# Binder design against adenylate cyclase from Crocinitomicaceae

Target (possibly one domain of the full protein): MGVEIERKFLVKEELWNKVRPESGTRILQGYILSSPETVVRVRVHGEKGRITIKGKTQGVSRSEFEYAIPKADAEEMLKEFCEAKIIKVRYELKIDRFVWEVDEFESPKKGLILAEIELTNENEEFAHPEWLGKEVSHLPEYYNVNMI
Starting minibinder, 63 residues: REYRILEAGSPEGAQFAIDILEAERDRYREYAEEDPEGRDDYLQMADILERVAQILRRIAEEQ

In silico complex, binder last:
């Protein structure tokens, strides 16, 4: 069972615009079911579809599994089974040994830009690019499920 | 109940995902019987979960 450790930040748009990669990847994501017992999430990431199913949290763990699905099936599920969608473009930027994922949202909050970095442990140090703003890792309003 | 994290694309992972979807479908059918005010919404969710499970089953059979 893997544990993902990530930190999430707001982004200073004018500084980010100076370093944004030329292209990013479109991501559409929606929740078919989002409850304390079960999460069913569908995502289109570029040309790839994926469905994620999460079970109930027990203690410090929660069963998760992801299944690759054809893009067309993921698009159908998003269109027919999800009332609201997150629509964003993801850019990847390497700084030192870390890859930052910077998401520019079109929906639900057009203009929102969030940056994420995945860490191998909680105390890992990383350079703070000048375009980083306030850390929002623990603010529920910036969880994907809470935006829609 | 015991859940496992399995990698995407495995036959075991697909069936486990289908099992979870069908269990949740059944739970929503129970909610519909227990709560008349929410009946239509619960049955709609159950139908959606069943259709998602059917799509996953088709995909797993084609892989």
């Amino acid at each position: 069972m893997g544990v993902e450790i990530e930190r999430k930040f707001l982004v200073k748009e004018e500084l980010w615009n100076k370093v944004r990669p030329e292209s990013g990847t479109r991501i559409l994501q929606g929740y078919i079911l989002s409850s304390p017992e079960t999460v069913v999430r569908v995502r289109v990431h570029g040309e790839k579809g994926r469905i994620t199913i999460k079970g109930k949290t027990q203690g410090v763990s929660r069963s998760e599994f992801e299944y690759a699905i054809p893009k067309a099936d993921a698009e159908e599920m998003l269109k027919e089974f999800c009332e609201a969608k997150i629509i964003k473009v993801r850019y990847e930027l390497k700084i030192d040994r870390f890859v930052w994922e910077v998401d520019e949202f079109e929906s639900p909050k057009k203009g929102l830009i969030l940056a994420e970095i995945e860490l191998t442990n909680e105390n890992e140090e990383f350079a703070h690019p000048e375009w980083l703003g306030k850390e929002v890792s623990h603010l529920p309003e910036y969880y994907n499920v809470n935006m829609i | 109940r015991e859940y496992r994290i399995l990698e995407a694309g495995s036959p075991e992972g697909a069936q486990f995902a289908i099992d979870i979807l069908e269990a949740e479908r059944d739970r929503y059918r129970e909610y519909a019987e227990e709560d008349p005010e929410g009946r239509d919404d619960y049955l709609q969710m159950a139908d959606i979960l069943e259709r998602v499970a059917q799509i996953l089953r088709r995909i797993a059979e084609e892989q």

Every structure and every effect below was computed, and none has been checked in the laboratory.

## L49I

Affinity for the target after L49I was predicted to be roughly unchanged, so the template (the best design so far) kept Leu49. This residue sat on the binder's second helix, against the target's Leu33, and Ile49 held the same contact. The likely reason is that the two side chains are similar in size and equally greasy. A nearby contact between the binder's Met45 and the target's Ile32 was lost.

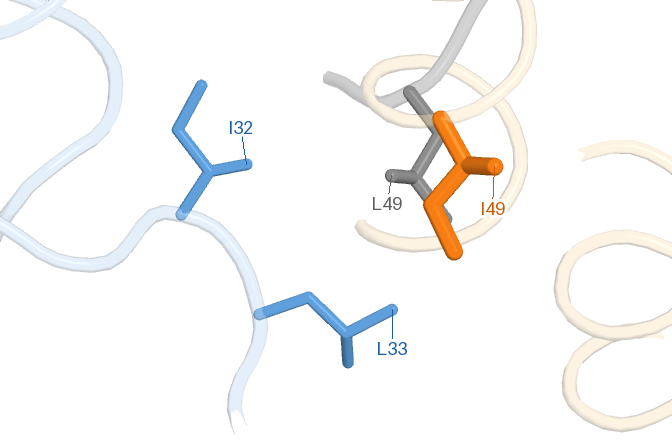
Close-up of L49I beside the target's Ile32 and Leu33, with the old side chain in gray, the new one in orange and the target in blue. Dashes in these pictures mark polar contacts in a single prediction; the description keeps to bonds found in a majority of the models.

## E2R + I5E + I48Y

For binding to the target, E2R + I5E + I48Y was predicted to be beneficial, and all three changes entered the template. On the first strand, Glu2 had made no lasting contact, while Arg2 lightly touched the target's Glu4, Val60 and Ser61. Ile5 had rested against Met1 and Glu64; Glu5 made only light contact with Ser63, Glu64 and Phe65. On the second helix, Ile48 had touched Phe81. Tyr48 kept that contact, added Ile32, and hydrogen-bonded through its side chain to the backbone of Glu80. That extra polar contact may have helped, but the three changes were not separated.

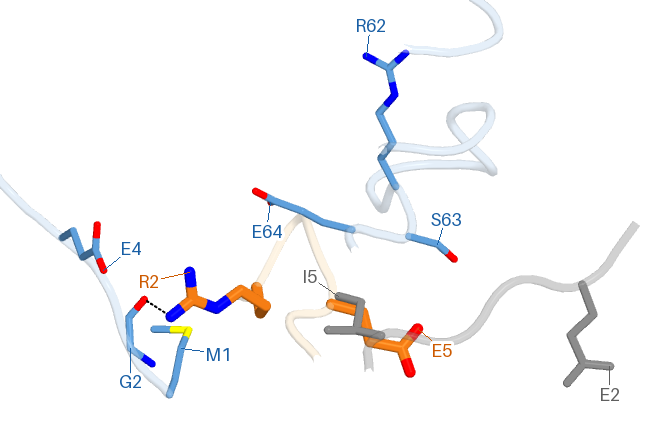
Close-up of I5E and E2R beside the target's Met1, Gly2, Glu4, Arg62, Ser63 and Glu64.

## R2H + F16L

Were R2H + F16L made, recognition of the target was expected to continue much as before, and neither change was kept. His2 still brushed the target's Glu4, and now Glu64, but no longer Val60 or Ser61. On the first helix, Leu16 lay against the target's Phe65 just as Phe16 had, presumably because either greasy side chain can fill that place. A backbone pairing between the binder's Glu7 and the target's Glu66 disappeared without a clear cost.

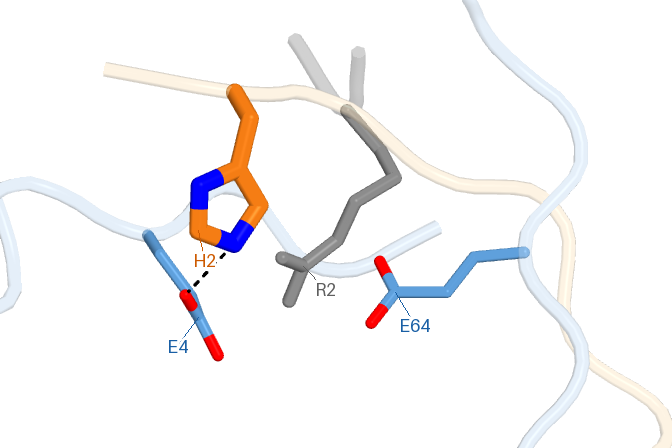
Close-up of R2H beside the target's Glu4 and Glu64, with the old binder laid onto the new pose.

## I20W + Y48F + L56Y

The model predicted that I20W + Y48F + L56Y would make the binder far less sticky toward the target, and the template stayed as it was. Ile20 had rested against the target's Ile53 and Phe65, Tyr48 against Ile32 and Phe81, and Leu56 against Tyr67. The mutant could not be placed reliably, so its new contacts cannot be read. Trp20 may simply have been too large for its site, though any of the three changes could have done the damage.

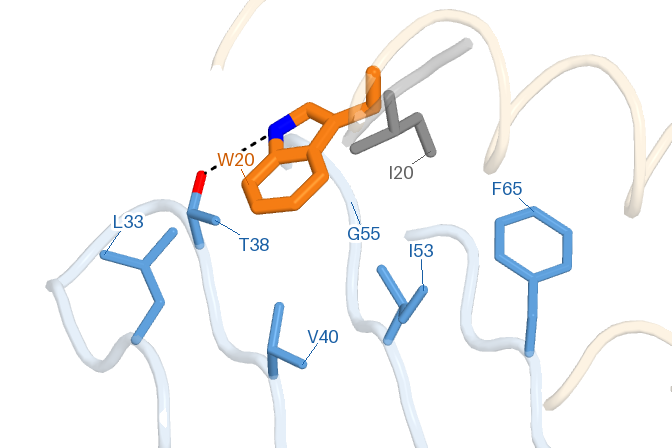
Close-up of I20W beside the target's Leu33, Thr38, Val40, Ile53, Gly55 and Phe65.

## E5G + E24G + R27H

Affinity for the target after E5G + E24G + R27H was predicted to be reduced, and the template was left alone. Glu24, on the first helix, had touched the target's Leu33 and Thr38 and hydrogen-bonded to Thr38. Gly24 did none of this, as expected of a residue without a side chain. Arg27 had lightly touched the target's Glu37, a contact His27 did not keep. Gly5 only brushed Phe65 and Tyr67. The individual costs remain unknown.

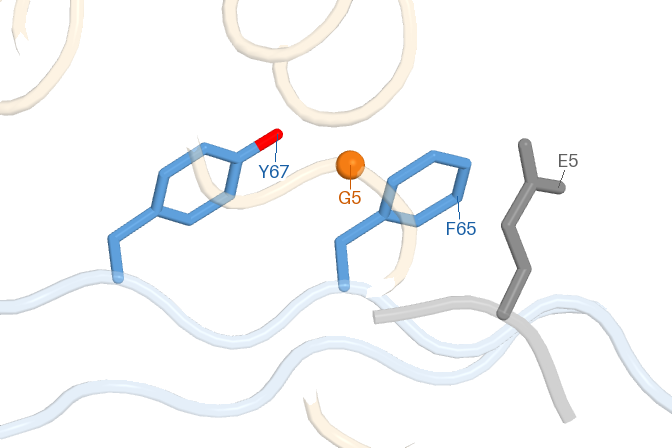
Close-up of E5G beside the target's Phe65 and Tyr67, with the old binder laid onto the new pose.

## R1K + L6G + L21S

For binding to the target, R1K + L6G + L21S was predicted to be detrimental, and none of it was carried forward. Leu21 had lain against the target's Val40 and Ile53; Ser21 only grazed Ile53, probably because it is smaller and more polar. Leu6 had rested against Glu64, and Gly6 made no lasting contact. Arg1 had lightly touched Val3, which Lys1 did not. Other binder residues gained contacts with Val40 and Ile53, but the prediction still fell.

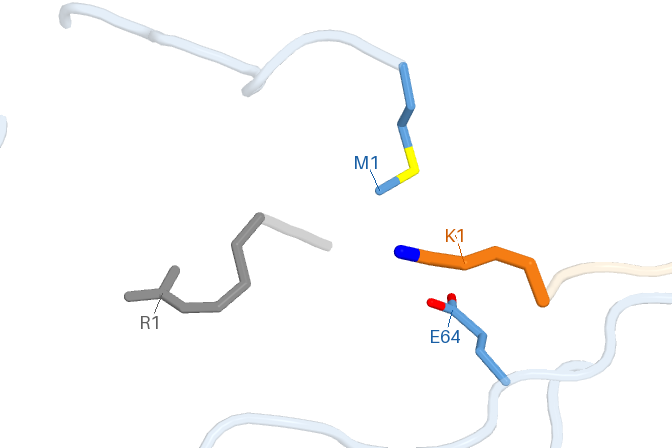
Close-up of R1K beside the target's Met1 and Glu64, with the old binder laid onto the new pose.

## L6Y + G9A + L49V

Were L6Y + G9A + L49V made, recognition of the target was expected to deteriorate, so the template did not change. Val49 lost the contact with the target's Leu33 that both Leu49 and Ile49 had made, perhaps because its side chain is smaller. Tyr6 touched Glu64 and Glu66 only lightly, and Ala9 lost Gly9's light contacts with Glu66 and Tyr67. Which change mattered most was not resolved.

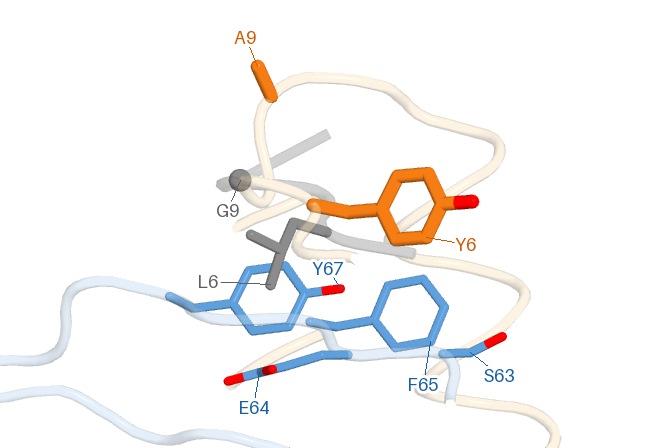
Close-up of L6Y and G9A beside the target's Ser63, Glu64, Phe65 and Tyr67.

## Y28V

The model predicted that Y28V would make the binder less sticky toward the target, and Tyr28 was kept. This was a single change, so the loss belongs to it. Tyr28, on the first helix, had rested against the target's Leu33. Val28 made no lasting contact, most likely because it is too small to reach. A new salt bridge between the binder's Arg1 and the target's Glu122 did not make up for it.

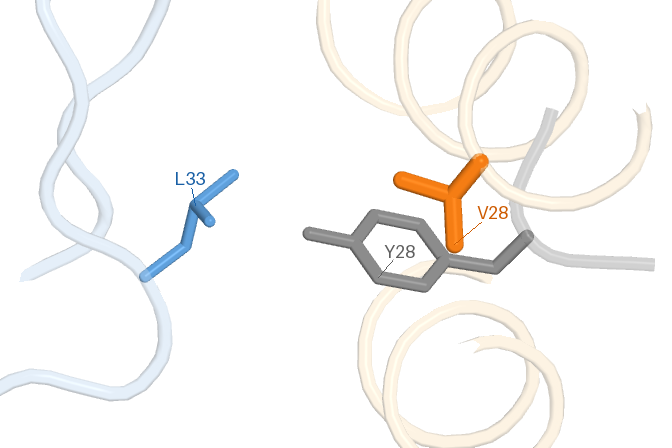
Close-up of Y28V beside the target's Leu33.

## E5T + L21Y + Y28M

Affinity for the target after E5T + L21Y + Y28M was predicted to be greatly reduced, and the template was retained. Glu5 had lightly touched the target's Ser63, Glu64 and Phe65, Leu21 had lain against Val40 and Ile53, and Tyr28 against Leu33. No trustworthy arrangement of the mutant on the target emerged. The bulkier Tyr21 may have fitted poorly between greasy neighbors, but the result does not isolate it.

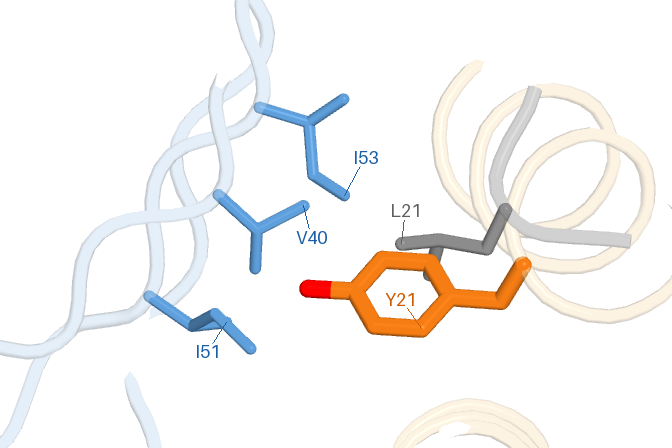
Close-up of L21Y beside the target's Val40, Ile51 and Ile53.

## Y3F + I20T + Y28K

For binding to the target, Y3F + I20T + Y28K was predicted to be close to neutral, and the template stayed the same. Phe3 moved from the target's Val60 to Glu64. Thr20 kept Ile53 but lost Phe65, and Lys28 still lightly touched Leu33, where Val28 had not. These partly kept contacts, along with new ones from the second helix to Met77, Asp73 and Ile51, may have offset the losses.

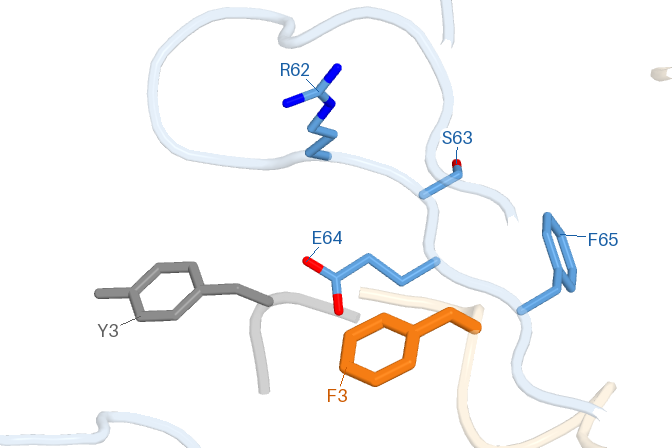
Close-up of Y3F beside the target's Arg62, Ser63, Glu64 and Phe65, with the old binder laid onto the new pose.

## R4F + A17M

Were R4F + A17M made, recognition of the target was expected to improve greatly, and both changes joined the template. Arg4, on the strand, gave up a salt bridge with the target's Glu64, and Phe4 only brushed Arg62, Ser63 and Glu64. On the first helix, Ala17 had touched Ile53 and Phe65; Met17 held both and added Ile51 and Tyr67. The longer, greasy Met side chain is the likelier source of the gain, although the pair was not split. The strand's backbone pairing also shifted, with Leu6 now bonded to Glu64 and Ala8 to Glu66.

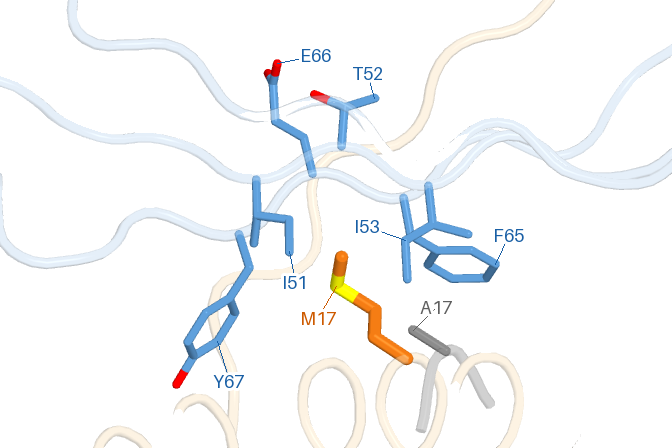
Close-up of A17M beside the target's Ile51, Thr52, Ile53, Phe65, Glu66 and Tyr67.

## A8L + A14M + Q63W

The model predicted that A8L + A14M + Q63W would make the binder less sticky toward the target, and the template was unchanged. Ala8 had paired backbone to backbone with the target's Glu66, and Leu8 made no lasting contact. Met14 stayed against Tyr67 and gained a backbone hydrogen bond to it. Gln63 had hydrogen-bonded to Tyr67, whereas Trp63 only lay against it. Lost strand pairing may explain the drop, but the changes were made together.

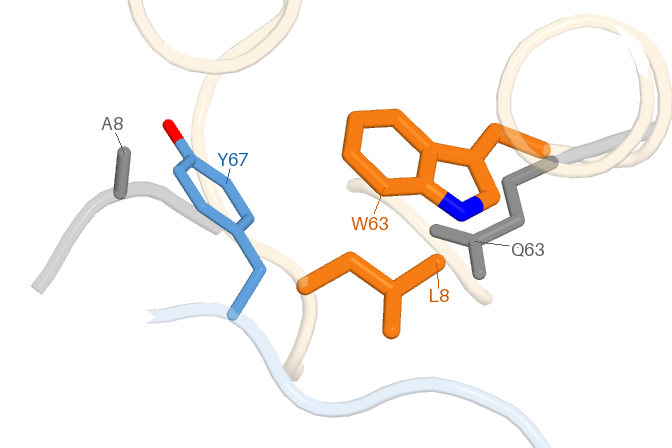
Close-up of A8L and Q63W beside the target's Tyr67, with the old binder laid onto the new pose.

## S10G + G13V + M45Q

Affinity for the target after S10G + G13V + M45Q was predicted to be improved, and all three changes were carried forward. Met45, on the second helix, had rested against the target's Ile32 and Leu33. Gln45 stayed on Leu33 and used its side chain to hydrogen-bond to the backbone of Ile32, a polar contact Met cannot make in the same way and a possible source of the gain. Val13 lightly touched Phe65 and Glu66, where Gly13 had made no lasting contact. Gly10 brushed Tyr67 as Ser10 had. Their shares cannot be separated.

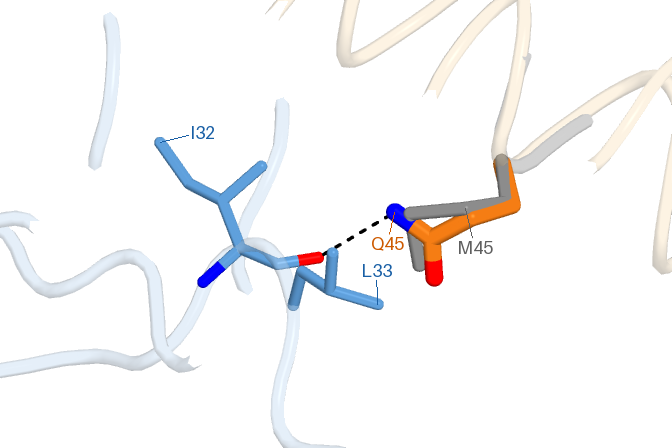
Close-up of M45Q beside the target's Ile32 and Leu33.

## F16A

For binding to the target, F16A was predicted to be beneficial, and Ala16 entered the template. As the only change, it accounts for the gain. Phe16 had rested against the target's Phe65, and the much smaller Ala16 still did. The contacts do not show why the smaller residue scored better; they show only that the aromatic ring was not needed to keep this one.

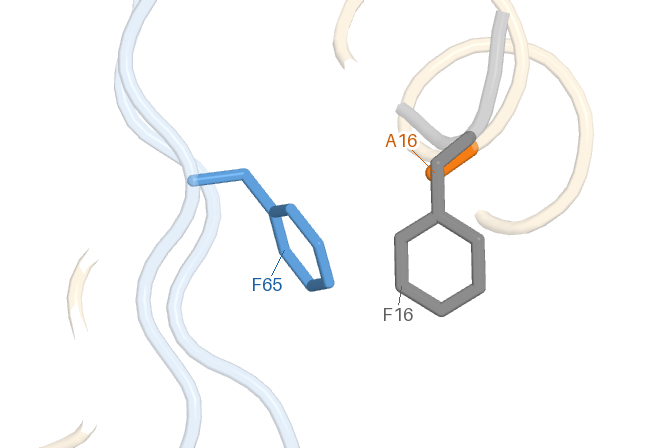
Close-up of F16A beside the target's Phe65.

## L49E + L56K

Were L49E + L56K made, recognition of the target was expected to deteriorate severely, and the template kept both Leu residues. Leu49 had lain against the target's Leu33 and Leu56 against Tyr67. The model found no dependable placement for the mutant. Putting charged side chains where greasy ones had been is a likely cause, but the two changes were not tested apart.

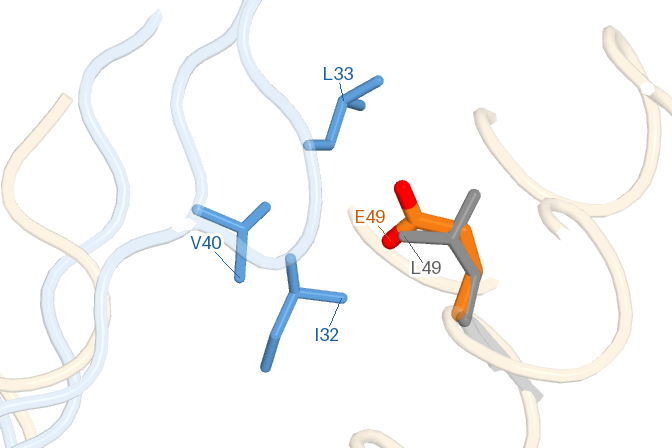
Close-up of L49E beside the target's Ile32, Leu33 and Val40, with the mutant laid onto the earlier design's pose.

## I20L

The model predicted that I20L would make the binder neither clearly more nor clearly less sticky toward the target, and Ile20 was kept. Ile20 had touched the target's Ile53 and Phe65; Leu20 held only Phe65. The two side chains are alike in size and greasiness, which may be why the lost contact mattered little.

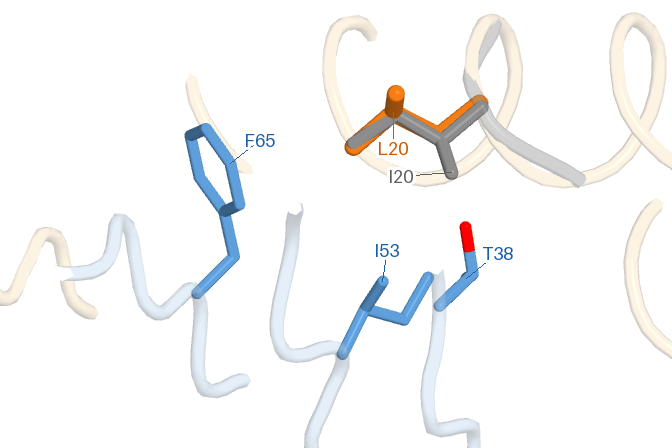
Close-up of I20L beside the target's Thr38, Ile53 and Phe65.

## E5D + L6S + M17E

Affinity for the target after E5D + L6S + M17E was predicted to be greatly reduced, and the template was not altered. Met17 had by then reached the target's Ile51, Thr52, Ile53, Phe65, Glu66 and Tyr67. Glu5 had hydrogen-bonded through its side chain to the backbone of Met1, and Leu6 had lain against Glu64 and Glu66. No reliable placement was found for the mutant. A negative charge at position 17, among greasy residues and near Glu66, is a plausible cause, though not an isolated one.

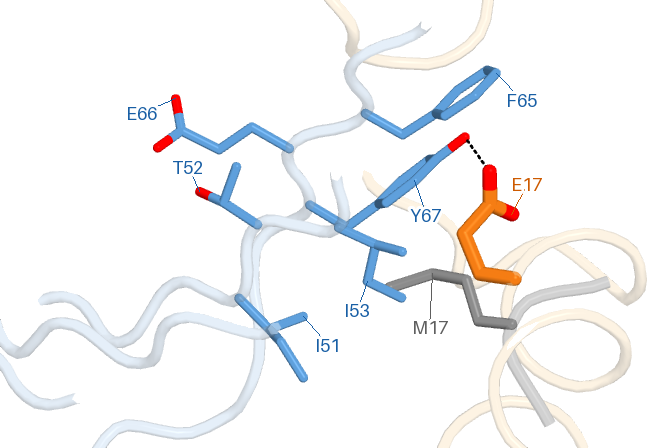
Close-up of M17E beside the target's Ile51, Thr52, Ile53, Phe65, Glu66 and Tyr67.

## R1Y + Q45F

For binding to the target, R1Y + Q45F was predicted to be detrimental, and neither change was adopted. Arg1 had formed a salt bridge with the target's Glu122 and touched Val3 and Ile5. Tyr1 hydrogen-bonded to Glu122 and kept Ile5, but lost Val3. Phe45 only brushed Ile32 and lost Leu33. Its side chain cannot form the hydrogen bond that Gln45 made to Ile32's backbone, which may account for part of the drop.

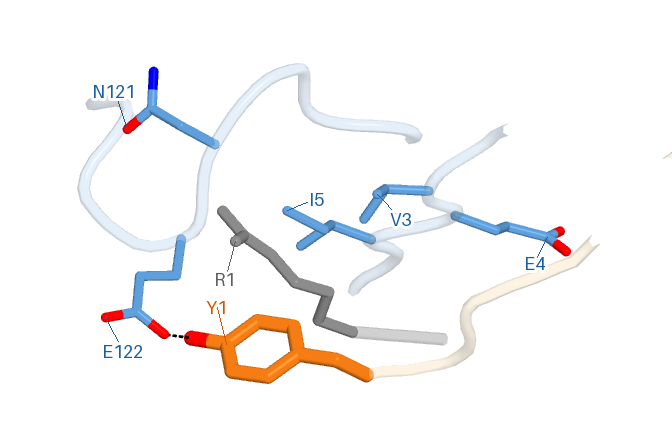
Close-up of R1Y beside the target's Val3, Glu4, Ile5, Asn121 and Glu122.

## Final design

The best design overall was the template reached with F16A. It carried E2R, R4F, I5E, S10G, G13V, F16A, A17M, M45Q and I48Y, and was predicted to bind far better than the start.

Final sequence: RRYFELEAGGPEVAQAMIDILEAERDRYREYAEEDPEGRDDYLQQADYLERVAQILRRIAEEQ

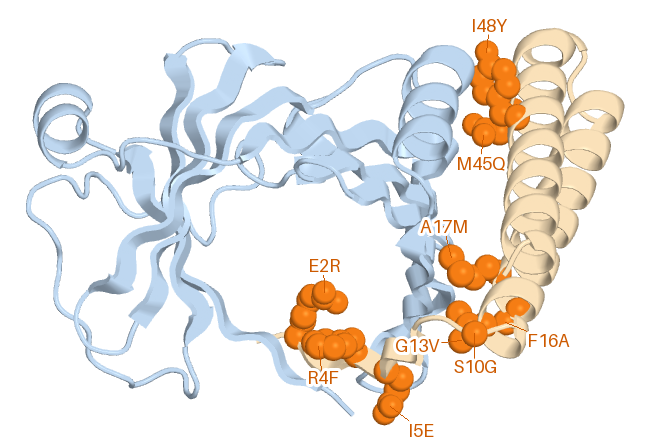
The whole final complex, with the target in pale blue, the binder in pale orange and the side chains that differ from the start as orange spheres.

## What this target wants from a binder

The predictions favored a greasy center on the first helix. Position 17 was best served by a long, greasy side chain such as Met, facing the target's Ile51, Ile53, Phe65 and Tyr67; Glu there was part of a severe loss. Position 20 accepted Ile or Leu, and Thr in a near-neutral mutant, while Trp appeared only in a failed one. Leu21 was best left alone, since Ser and Tyr both came with losses. Ala sufficed at position 16.

Near the target's Leu33, position 28 needed a side chain that reaches, and Tyr served better than Val. Position 49 took Leu or Ile; Val and Glu occurred in weaker mutants. At position 45, Gln combined contact with Leu33 and a bond to the backbone of Ile32. Tyr48 and Leu56 were also worth keeping, though the evidence there came only from combined changes.

On the binder's first strand, the backbone pairing with the target's strand around Glu64 and Glu66 deserved protection. Arg at positions 1 and 2 suited the acidic Glu122, Glu4 and Glu64, though His2 was tolerated in a near-neutral mutant. Glu5 and Leu6 had no replacement that came out ahead. The main things to avoid were charge in the greasy center, oversized rings at positions 20 and 21, and side chains too short to reach Leu33.